The target is VapC, a tRNA(fMet)-specific endonuclease from Halobacteria. The binder, a nanobody, is modelled against a site built from helices and neighboring loops, where hydrophobic side chains lie among acidic ones.

Target sequence: MKLLETSFLVDYLNEQPYTIEYLEANAQAEYAISTITLYEVYAGAIRSTASGETIETITDAIAWADVVAFDESAAREAADIRAALLDRGSSIPAPDILNTGVARSLGCELIATDEHFAEIPQLNTHNPRDSHS

Starting nanobody sequence: QVQLQESGGGLVQAGGSLRLSCTTSGFTILIAAVSWFRQAPGEEREFVGAISWRTGSTDYADSVKGRFTISRDNAKNTFYLQMNSLKTEDTAVYYCAAGAGVRYRTAESWNYWGQGTQVTVSS

Folding the sequences together gives this model.
Amino acid sequence: MKLLETSFLVDYLNEQPYTIEYLEANAQAEYAISTITLYEVYAGAIRSTASGETIETITDAIAWADVVAFDESAAREAADIRAALLDRGSSIPAPDILNTGVARSLGCELIATDEHFAEIPQLNTHNPRDSHS
Amino acid sequence: QVQLQESGGGLVQAGGSLRLSCTTSGFTILIAAVSWFRQAPGEEREFVGAISWRTGSTDYADSVKGRFTISRDNAKNTFYLQMNSLKTEDTAVYYCAAGAGVRYRTAESWNYWGQGTQVTVSS
């Protein structure tokens, strides 16, 4: 199972070609989207005024993926990740830490474009913009 | 590979009707919506209308509401634009597009396009 991180999902919802190419090349994979990521994209859509973007259009566009909750297991993993990052002096935004907790708790590969996710211990990450993907 | 091809364009008198077709192939689960846009010479592509693949919900530009209708025939992999009460202002190249359709009113937000079909409305 592959967890789609917020920046990748935003790029997909904007129909960026690299996201479509990745998803088509990996069409047999099972995809998940966390409720942390959905909160972030729904918050953006609610403030949208002109594009036609709504919670409904987003829901339709992601119907092929499973929605996964930030649960107790994800919270334990996120807390361990935060502690490890503080020990290293790394600074990663709180929503990103929560998402990596979801990914580790479920054993997902995290699909993300931000390089800082590669710093997360014991987490499989993939950047679909990398030339070796 | 997703492919789209428009047909049904031509010359029609004002007040007349025309039905455009958009024949599709290679659609994937990533395609959630289909839309129609139009472009007059020297203008940007203008939103005409869209249909949700999953729900059948439609939305239209104000300039065509009540005159134009989008429909689909799943058995033929074809989407239609029925244009009634045509005006000279409707003269344009008409394009169908497919994609996620999240920001469906914005031409830059569509990944797959047909080649276009000319509609000319004479007075």
């Amino acid at each position: 199972m592959k967890l789609l991180e917020t920046s990748f999902l935003v790029d997909y919802l904007n129909e960026q070609p690299y996201t479509i190419e990745y998803l088509e090349a990996n069409a047999q994979a099972e995809y998940a989207i966390s409720t942390i990521t959905l909160y972030e994209v729904y918050a953006g859509a609610i403030r949208s005024t002109a594009s036609g973007e709504t919670i409904e259009t987003i829901t339709d566009a992601i119907a092929w993926a499973d929605v996964v909750a930030f649960d107790e297991s994800a919270a334990r993993e996120a807390a361990d990740i935060r502690a490890a990052l503080l020990d290293r002096g790394s600074s990663i935004p709180a929503p990103d830490i929560l998402n990596t907790g979801v990914a580790r708790s479920l054993g997902c590969e995290l699909i993300a474009t931000d390089e800082h996710f590669a710093e997360i211990p014991q987490l499989n990450t993939h950047n679909p913009r990398d030339s070796h993907s | 590979q997703v492919q789209l091809q428009e047909s049904g364009g031509g010359l029609v008198q004002a007040g007349g009707s025309l039905r455009l077709s958009c024949t599709t192939s290679g659609f994937t689960i990533l395609i959630a919506a289909v839309s129609w846009f139009r472009q007059a010479p020297g203008e940007e592509r203008e939103f005409v209308g869209a249909i949700s693949w999953r729900t059948g919900s439609t939305d239209y530009a104000d300039s065509v509401k009540g005159r134009f209708t989008i429909s689909r025939d799943n058995a033929k992999n074809t989407f239609y634009l029925q244009m009634n009460s045509l005006k000279t202002e409707d003269t344009a190249v008409y394009y169908c597009a497919a994609g996620a359709g999240v920001r469906y009113r914005t031409a830059e937000s569509w990944n797959y396009w047909g080649q276009g079909t000319q509609v000319t409305v004479s007075s």

All structures and outcomes here are computed, so each verdict reflects a predicted interface score and not a measured affinity. Each variant is compared with the parent, meaning the best design up to that point. Numbering runs sequentially along each chain, without an antibody numbering scheme.

In the starting model, the nanobody's CDR1 lies against target L23, D60 and W64, and CDR2 hydrogen bonds to D60. CDR3 supplies the rest of the interface, following the target's S51 to E53 loop and reaching nearby residues, including E15 and E24.

## Variant 1: Y104T

Binder Y104, in CDR3, rests against target G52 and T57, while its backbone hydrogen bonds to that of target S51. Substituting threonine is predicted to weaken binding severely. The variant has no reliable modelled placement, so its contacts cannot be read. The short threonine probably cannot cover the surface that the ring does. Glycine has no side chain, and the backbone it leaves exposed often suits a flat aromatic partner.

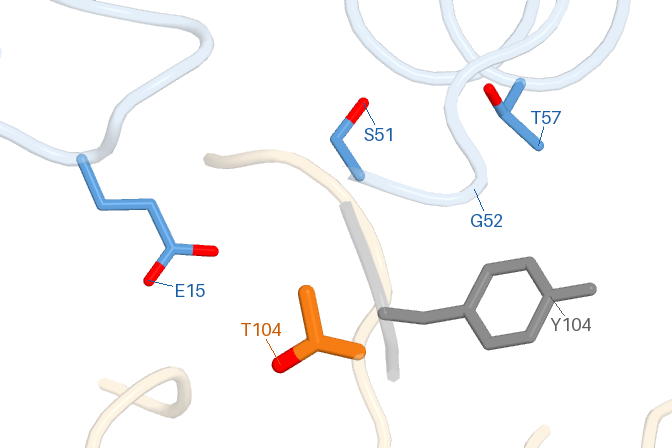
Y104T beside target E15, S51, G52 and T57, with the old side chain in gray, the new one in orange and target residues in blue. Each close-up shows one of several predicted models, with close polar atoms joined by dashes; only those that persist from model to model count as bonds in the text.

## Variant 2: R103Y

Tyrosine replaces the neighboring CDR3 residue, R103, which hydrogen bonds to target N14 and lies along S51 and E53. Predicted binding is greatly reduced, and the arrangement of the complex becomes uncertain. Arginine offers a flexible stem and a positive tip, a plausible match for this acidic surface that a rigid, neutral ring may be unable to imitate.

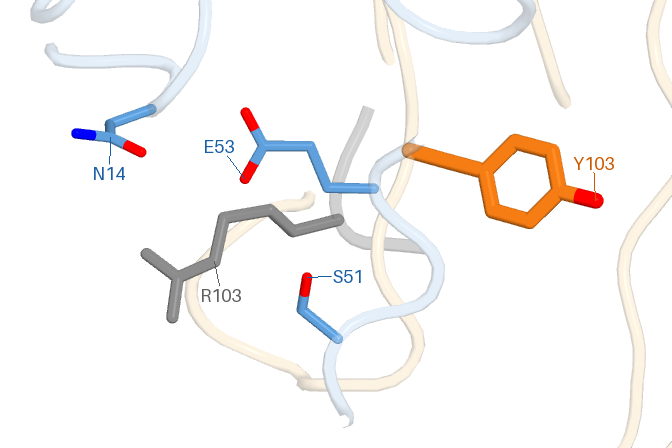
R103Y laid onto the parent's pose, with target N14, S51 and E53.

## Variant 3: R103S

The same binder arginine, with its contacts to target N14, S51 and E53, now becomes a small, polar serine. This variant is inferior by the score and yields no trustworthy pose. Serine can form hydrogen bonds, but it carries no charge and is probably too short to span the same residues.

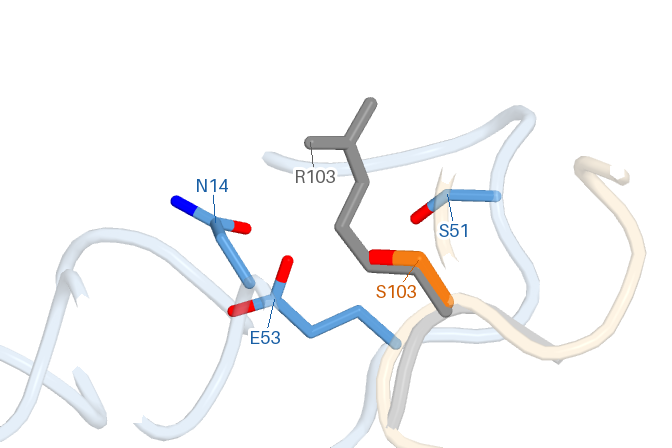
R103S with target N14, S51 and E53.

## Variant 4: V102I

Binder V102, in CDR3, nestles among target L13, E53 and I58, and its backbone hydrogen bonds to E53 and T57. Isoleucine keeps the branched, hydrophobic character and adds one carbon. The substitution is predicted to be damaging. There is no dependable structure to explain why, though valine may already fill the available space.

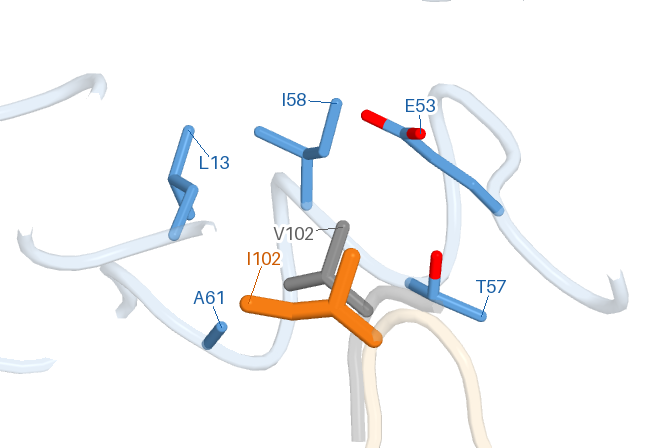
V102I among target L13, E53, T57, I58 and A61.

## Variant 5: R103N

Asparagine puts an amide at binder position 103, where arginine bonds to target N14 and touches the S51 to E53 loop. The variant is expected to be a weaker binder, and its position on the target is unresolved. As with serine, polarity alone seems a poor replacement for arginine's reach and charge.

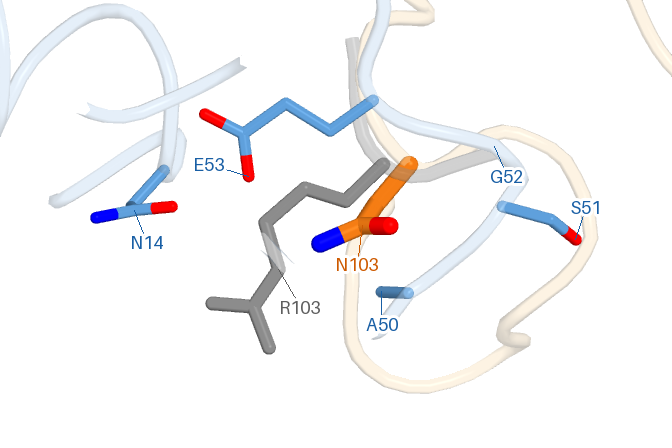
R103N near target N14 and the loop from A50 to E53.

## Variant 6: Y104Q

Glutamine takes the place of the CDR3 tyrosine that covers target G52 and T57. Predicted binding is sharply reduced, with no convincing model of the bound state. Both a short and a longer polar side chain fare badly here, which suggests that the broad ring is what matters.

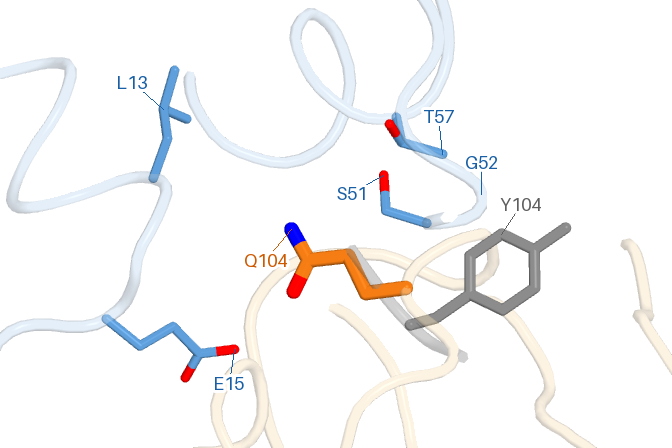
Y104Q superimposed on the parent's pose, with target L13, E15, S51, G52 and T57.

## Variant 7: A100N

Binder A100, in CDR3, touches target E15 and hydrogen bonds to it through the backbone. With asparagine in this position, predicted binding is improved, and the variant becomes the parent.

N100 keeps those contacts, adds a hydrogen bond to the backbone of target Y12, and fits against Y12 and A61. Elsewhere, binder N111 loses its backbone hydrogen bond to E15. The likely benefit is that a compact amide fills space that alanine leaves open while finding a polar partner there.

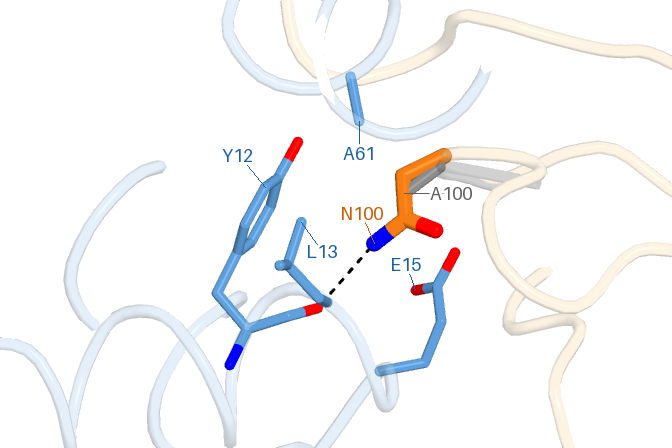
A100N with target Y12, L13, E15 and A61.

## Variant 8: I29F

In CDR1, binder I29 leans on target W64. Exchanging it for phenylalanine is predicted to strengthen binding. F29 still meets W64 and also reaches target L23 and A27, so the larger ring probably buries more of this hydrophobic patch. The substitution is carried forward, making the parent I29F/A100N.

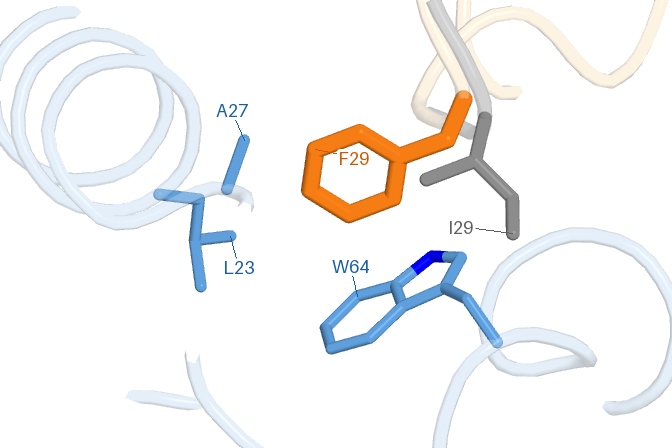
I29F beside target L23, A27 and W64.

## Variant 9: V102I

Isoleucine again replaces binder V102, this time in the I29F/A100N parent, where valine still sits among target L13, E53 and I58. The result is far inferior by the score.

I102 touches more of the target, adding packing against T57 and A61, but its backbone hydrogen bond to T57 disappears. Binder Y104 loses its backbone bond to target S51, and binder N100 and R103 no longer pack against Y12 and S51, respectively. A new salt bridge from R103 to target E53 apparently does not compensate. The extra carbon seems to push CDR3 out of its close fit.

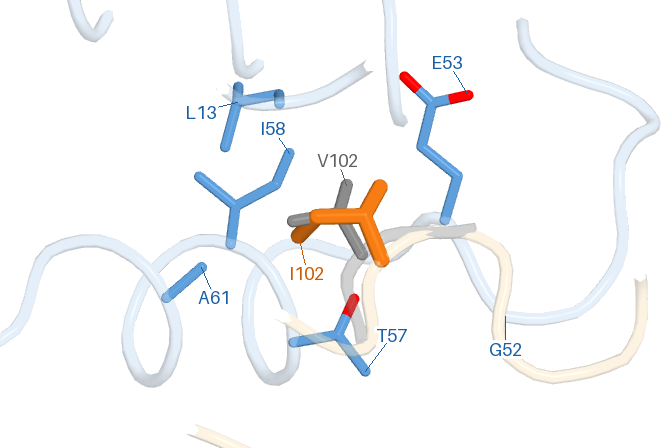
V102I surrounded by target L13, G52, E53, T57, I58 and A61.

## Variant 10: A33F

Binder A33, in CDR1, has no consistent contact with the target. Placing phenylalanine here is predicted to be highly damaging. The ring gains a contact with target T57, which does not explain the result. It may crowd a spot that CDR3 already uses, or disturb the packing of the nanobody's own loops.

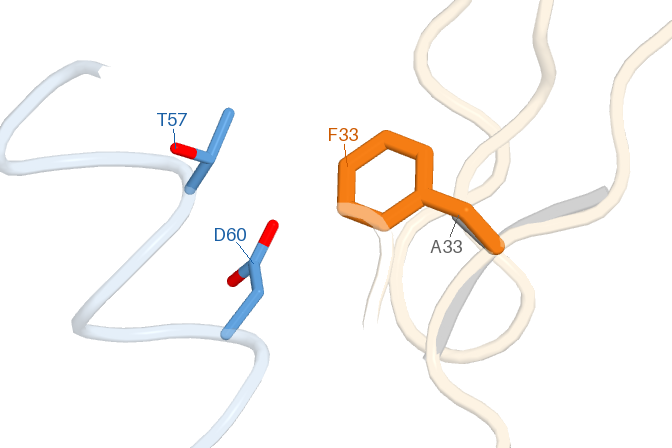
A33F with target T57 and D60.

## Variant 11: T55L

Leucine replaces binder T55, a CDR2 residue that only grazes target D60. Predicted binding is essentially unchanged, and the parent keeps its threonine. L55 makes fuller contact with D60, but a hydrocarbon side chain probably gains little from lying against a charged carboxylate.

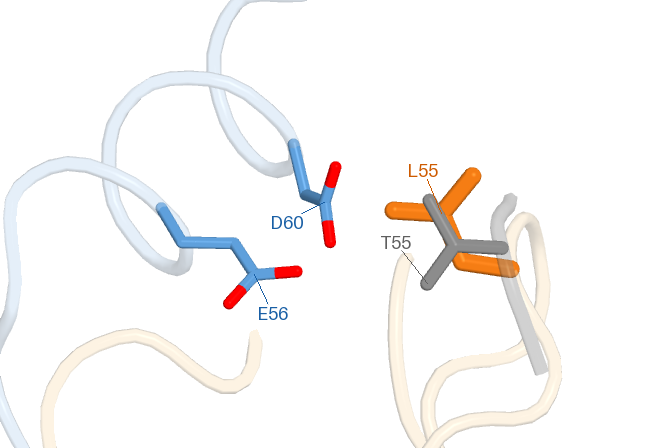
T55L near target E56 and D60.

## Variant 12: N100D

Binder N100 sits against target Y12, E15 and A61 and hydrogen bonds to the Y12 backbone. Aspartate has almost the same shape but a negative charge. This variant is expected to be a much weaker binder, and it cannot be placed on the target with confidence. Aspartate lacks the amide's hydrogen bond donor and would bring its charge close to E15, either of which could account for the loss.

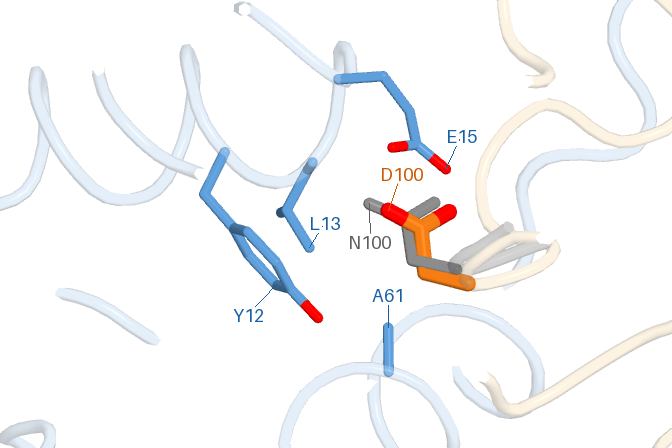
N100D overlaid on the parent's pose, with target Y12, L13, E15 and A61.

## Variant 13: N100Y

The same CDR3 asparagine, tucked among target Y12, E15 and A61, becomes tyrosine. The change is predicted to weaken binding greatly.

Y100 touches target E15 and I20 but makes none of asparagine's hydrogen bonds. Binder V102 and Y104 lose their backbone pairing with target E53 and S51, and binder R54 loses a salt bridge to target D60. The ring appears too large for the space, shifting the nanobody well beyond the substituted position.

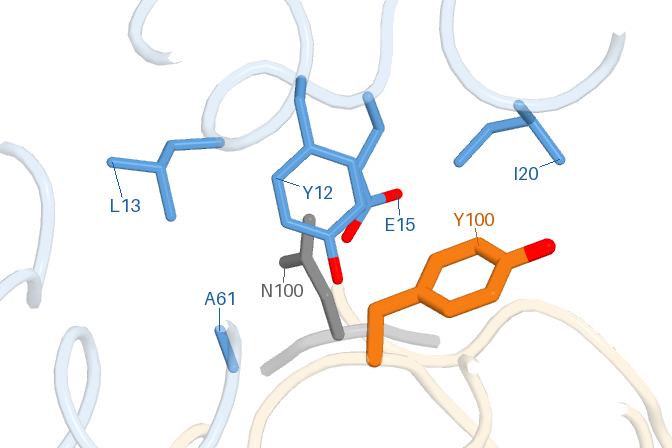
N100Y among target Y12, L13, E15, I20 and A61.

## Variant 14: L30G

In the parent, CDR1 residue L30 is cradled by target Y12, I20, L23, E24 and W64. Glycine removes the side chain altogether, and predicted binding is reduced by a wide margin.

G30 makes only a backbone hydrogen bond to Y12. Binder F29 slips off target A27, binder N100 stops packing against Y12, and binder Y112 loses its hydrogen bond to E24, although binder N111 gains one to the E15 backbone. Leucine probably acts as a hydrophobic anchor that also holds its neighbors in position.

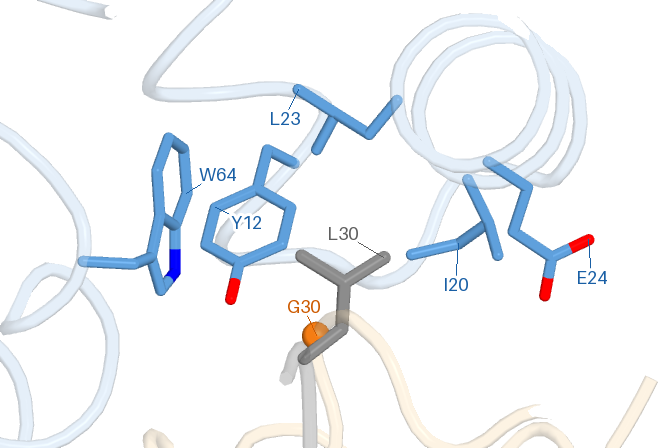
L30G with target Y12, I20, L23, E24 and W64.

## Variant 15: R103E

Glutamate reverses the charge of binder R103, which in this parent lies along target S51 and E53. The substitution is predicted to weaken binding. E103 contacts target A50 instead, with its negative charge close to that of E53. Repulsion may contribute, but neutral replacements also score worse in the starting design, so losing arginine's own fit is likely part of the cost.

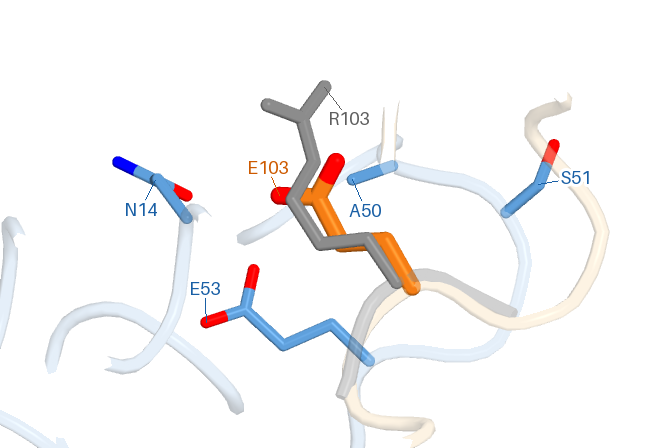
R103E beside target N14, A50, S51 and E53.

## Variant 16: R105S

Binder R105, in CDR3, pairs its backbone with that of target S51 and rests against S51 and G52. The serine variant is inferior to the parent by the score.

S105 hardly reaches S51, and both it and binder Y104 lack the parent's backbone bonds to that residue. Binder R103 also leaves S51, while gaining a salt bridge to target E53. The long side chain at 105 seems to help seat the loop, a reminder that backbone hydrogen bonds can depend on the side chains around them.

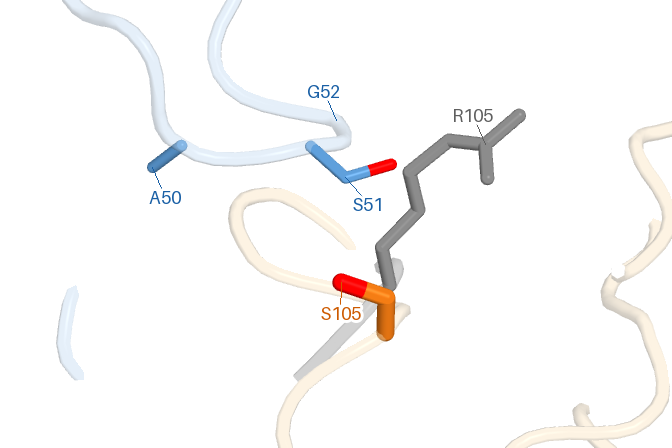
R105S with target A50, S51 and G52.

## Variant 17: N111Y

Tyrosine replaces binder N111, a CDR3 residue that only brushes target E15 and I20 in the parent. The substitution is predicted to be advantageous and is kept.

Y111 lies across target E15, P17 and I20 and hydrogen bonds to E21. Binder N100 gains a further hydrogen bond to E15, while binder S52 loses its bond to target D60. Tyrosine probably suits this mixed surface because its ring covers the nonpolar part while its hydroxyl reaches a carboxylate.

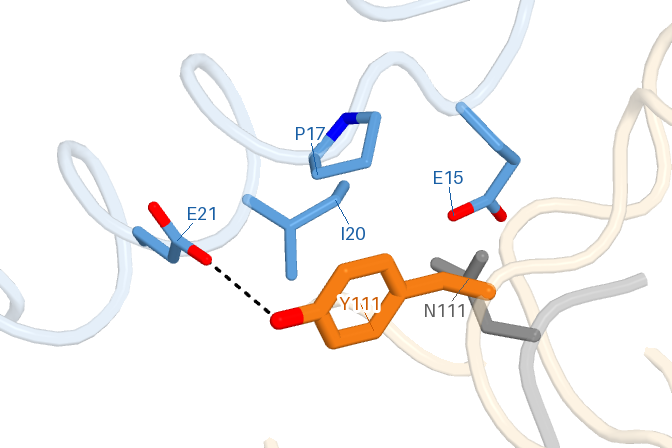
N111Y with target E15, P17, I20 and E21.

## What the predictions favor

The best design overall is I29F/A100N/N111Y. It is far superior to the starting nanobody by the score, and its interface is modelled with confidence.

Final nanobody sequence: QVQLQESGGGLVQAGGSLRLSCTTSGFTFLIAAVSWFRQAPGEEREFVGAISWRTGSTDYADSVKGRFTISRDNAKNTFYLQMNSLKTEDTAVYYCAAGNGVRYRTAESWYYWGQGTQVTVSS

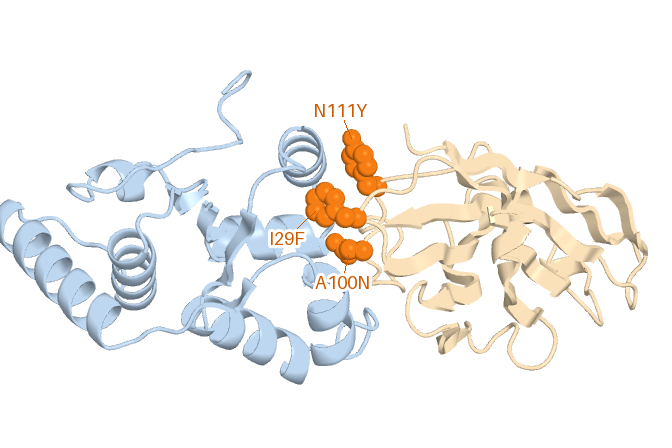
The whole final complex, with the target in pale blue, the binder in pale orange and the side chains of I29F/A100N/N111Y as orange spheres.

In CDR1, the predictions favor substantial hydrophobic side chains, F29 and L30, over the target patch around L23 and W64. In CDR3, they favor a compact, neutral amide at 100 to bond with target Y12 and E15, and a tyrosine at 111 to cover P17 and I20 and reach E21. Binder Y112 adds a hydrogen bond to target E24, though no variant tests it directly.

Binder residues 102 to 105 carry the backbone pairing with the target's S51 to E53 loop. Among the side chains tried, this stretch scores best with a snug valine at 102, an aromatic ring at 104, and long, positive arginines at 103 and 105.

The predictions argue against extra bulk at binder positions 33 and 102, a large ring or a negative charge at 100 or 103, and smaller side chains at 30 or at 103 to 105. Added contact appears to pay when its chemistry matches the target surface and CDR3 keeps its backbone hydrogen bonds to that loop.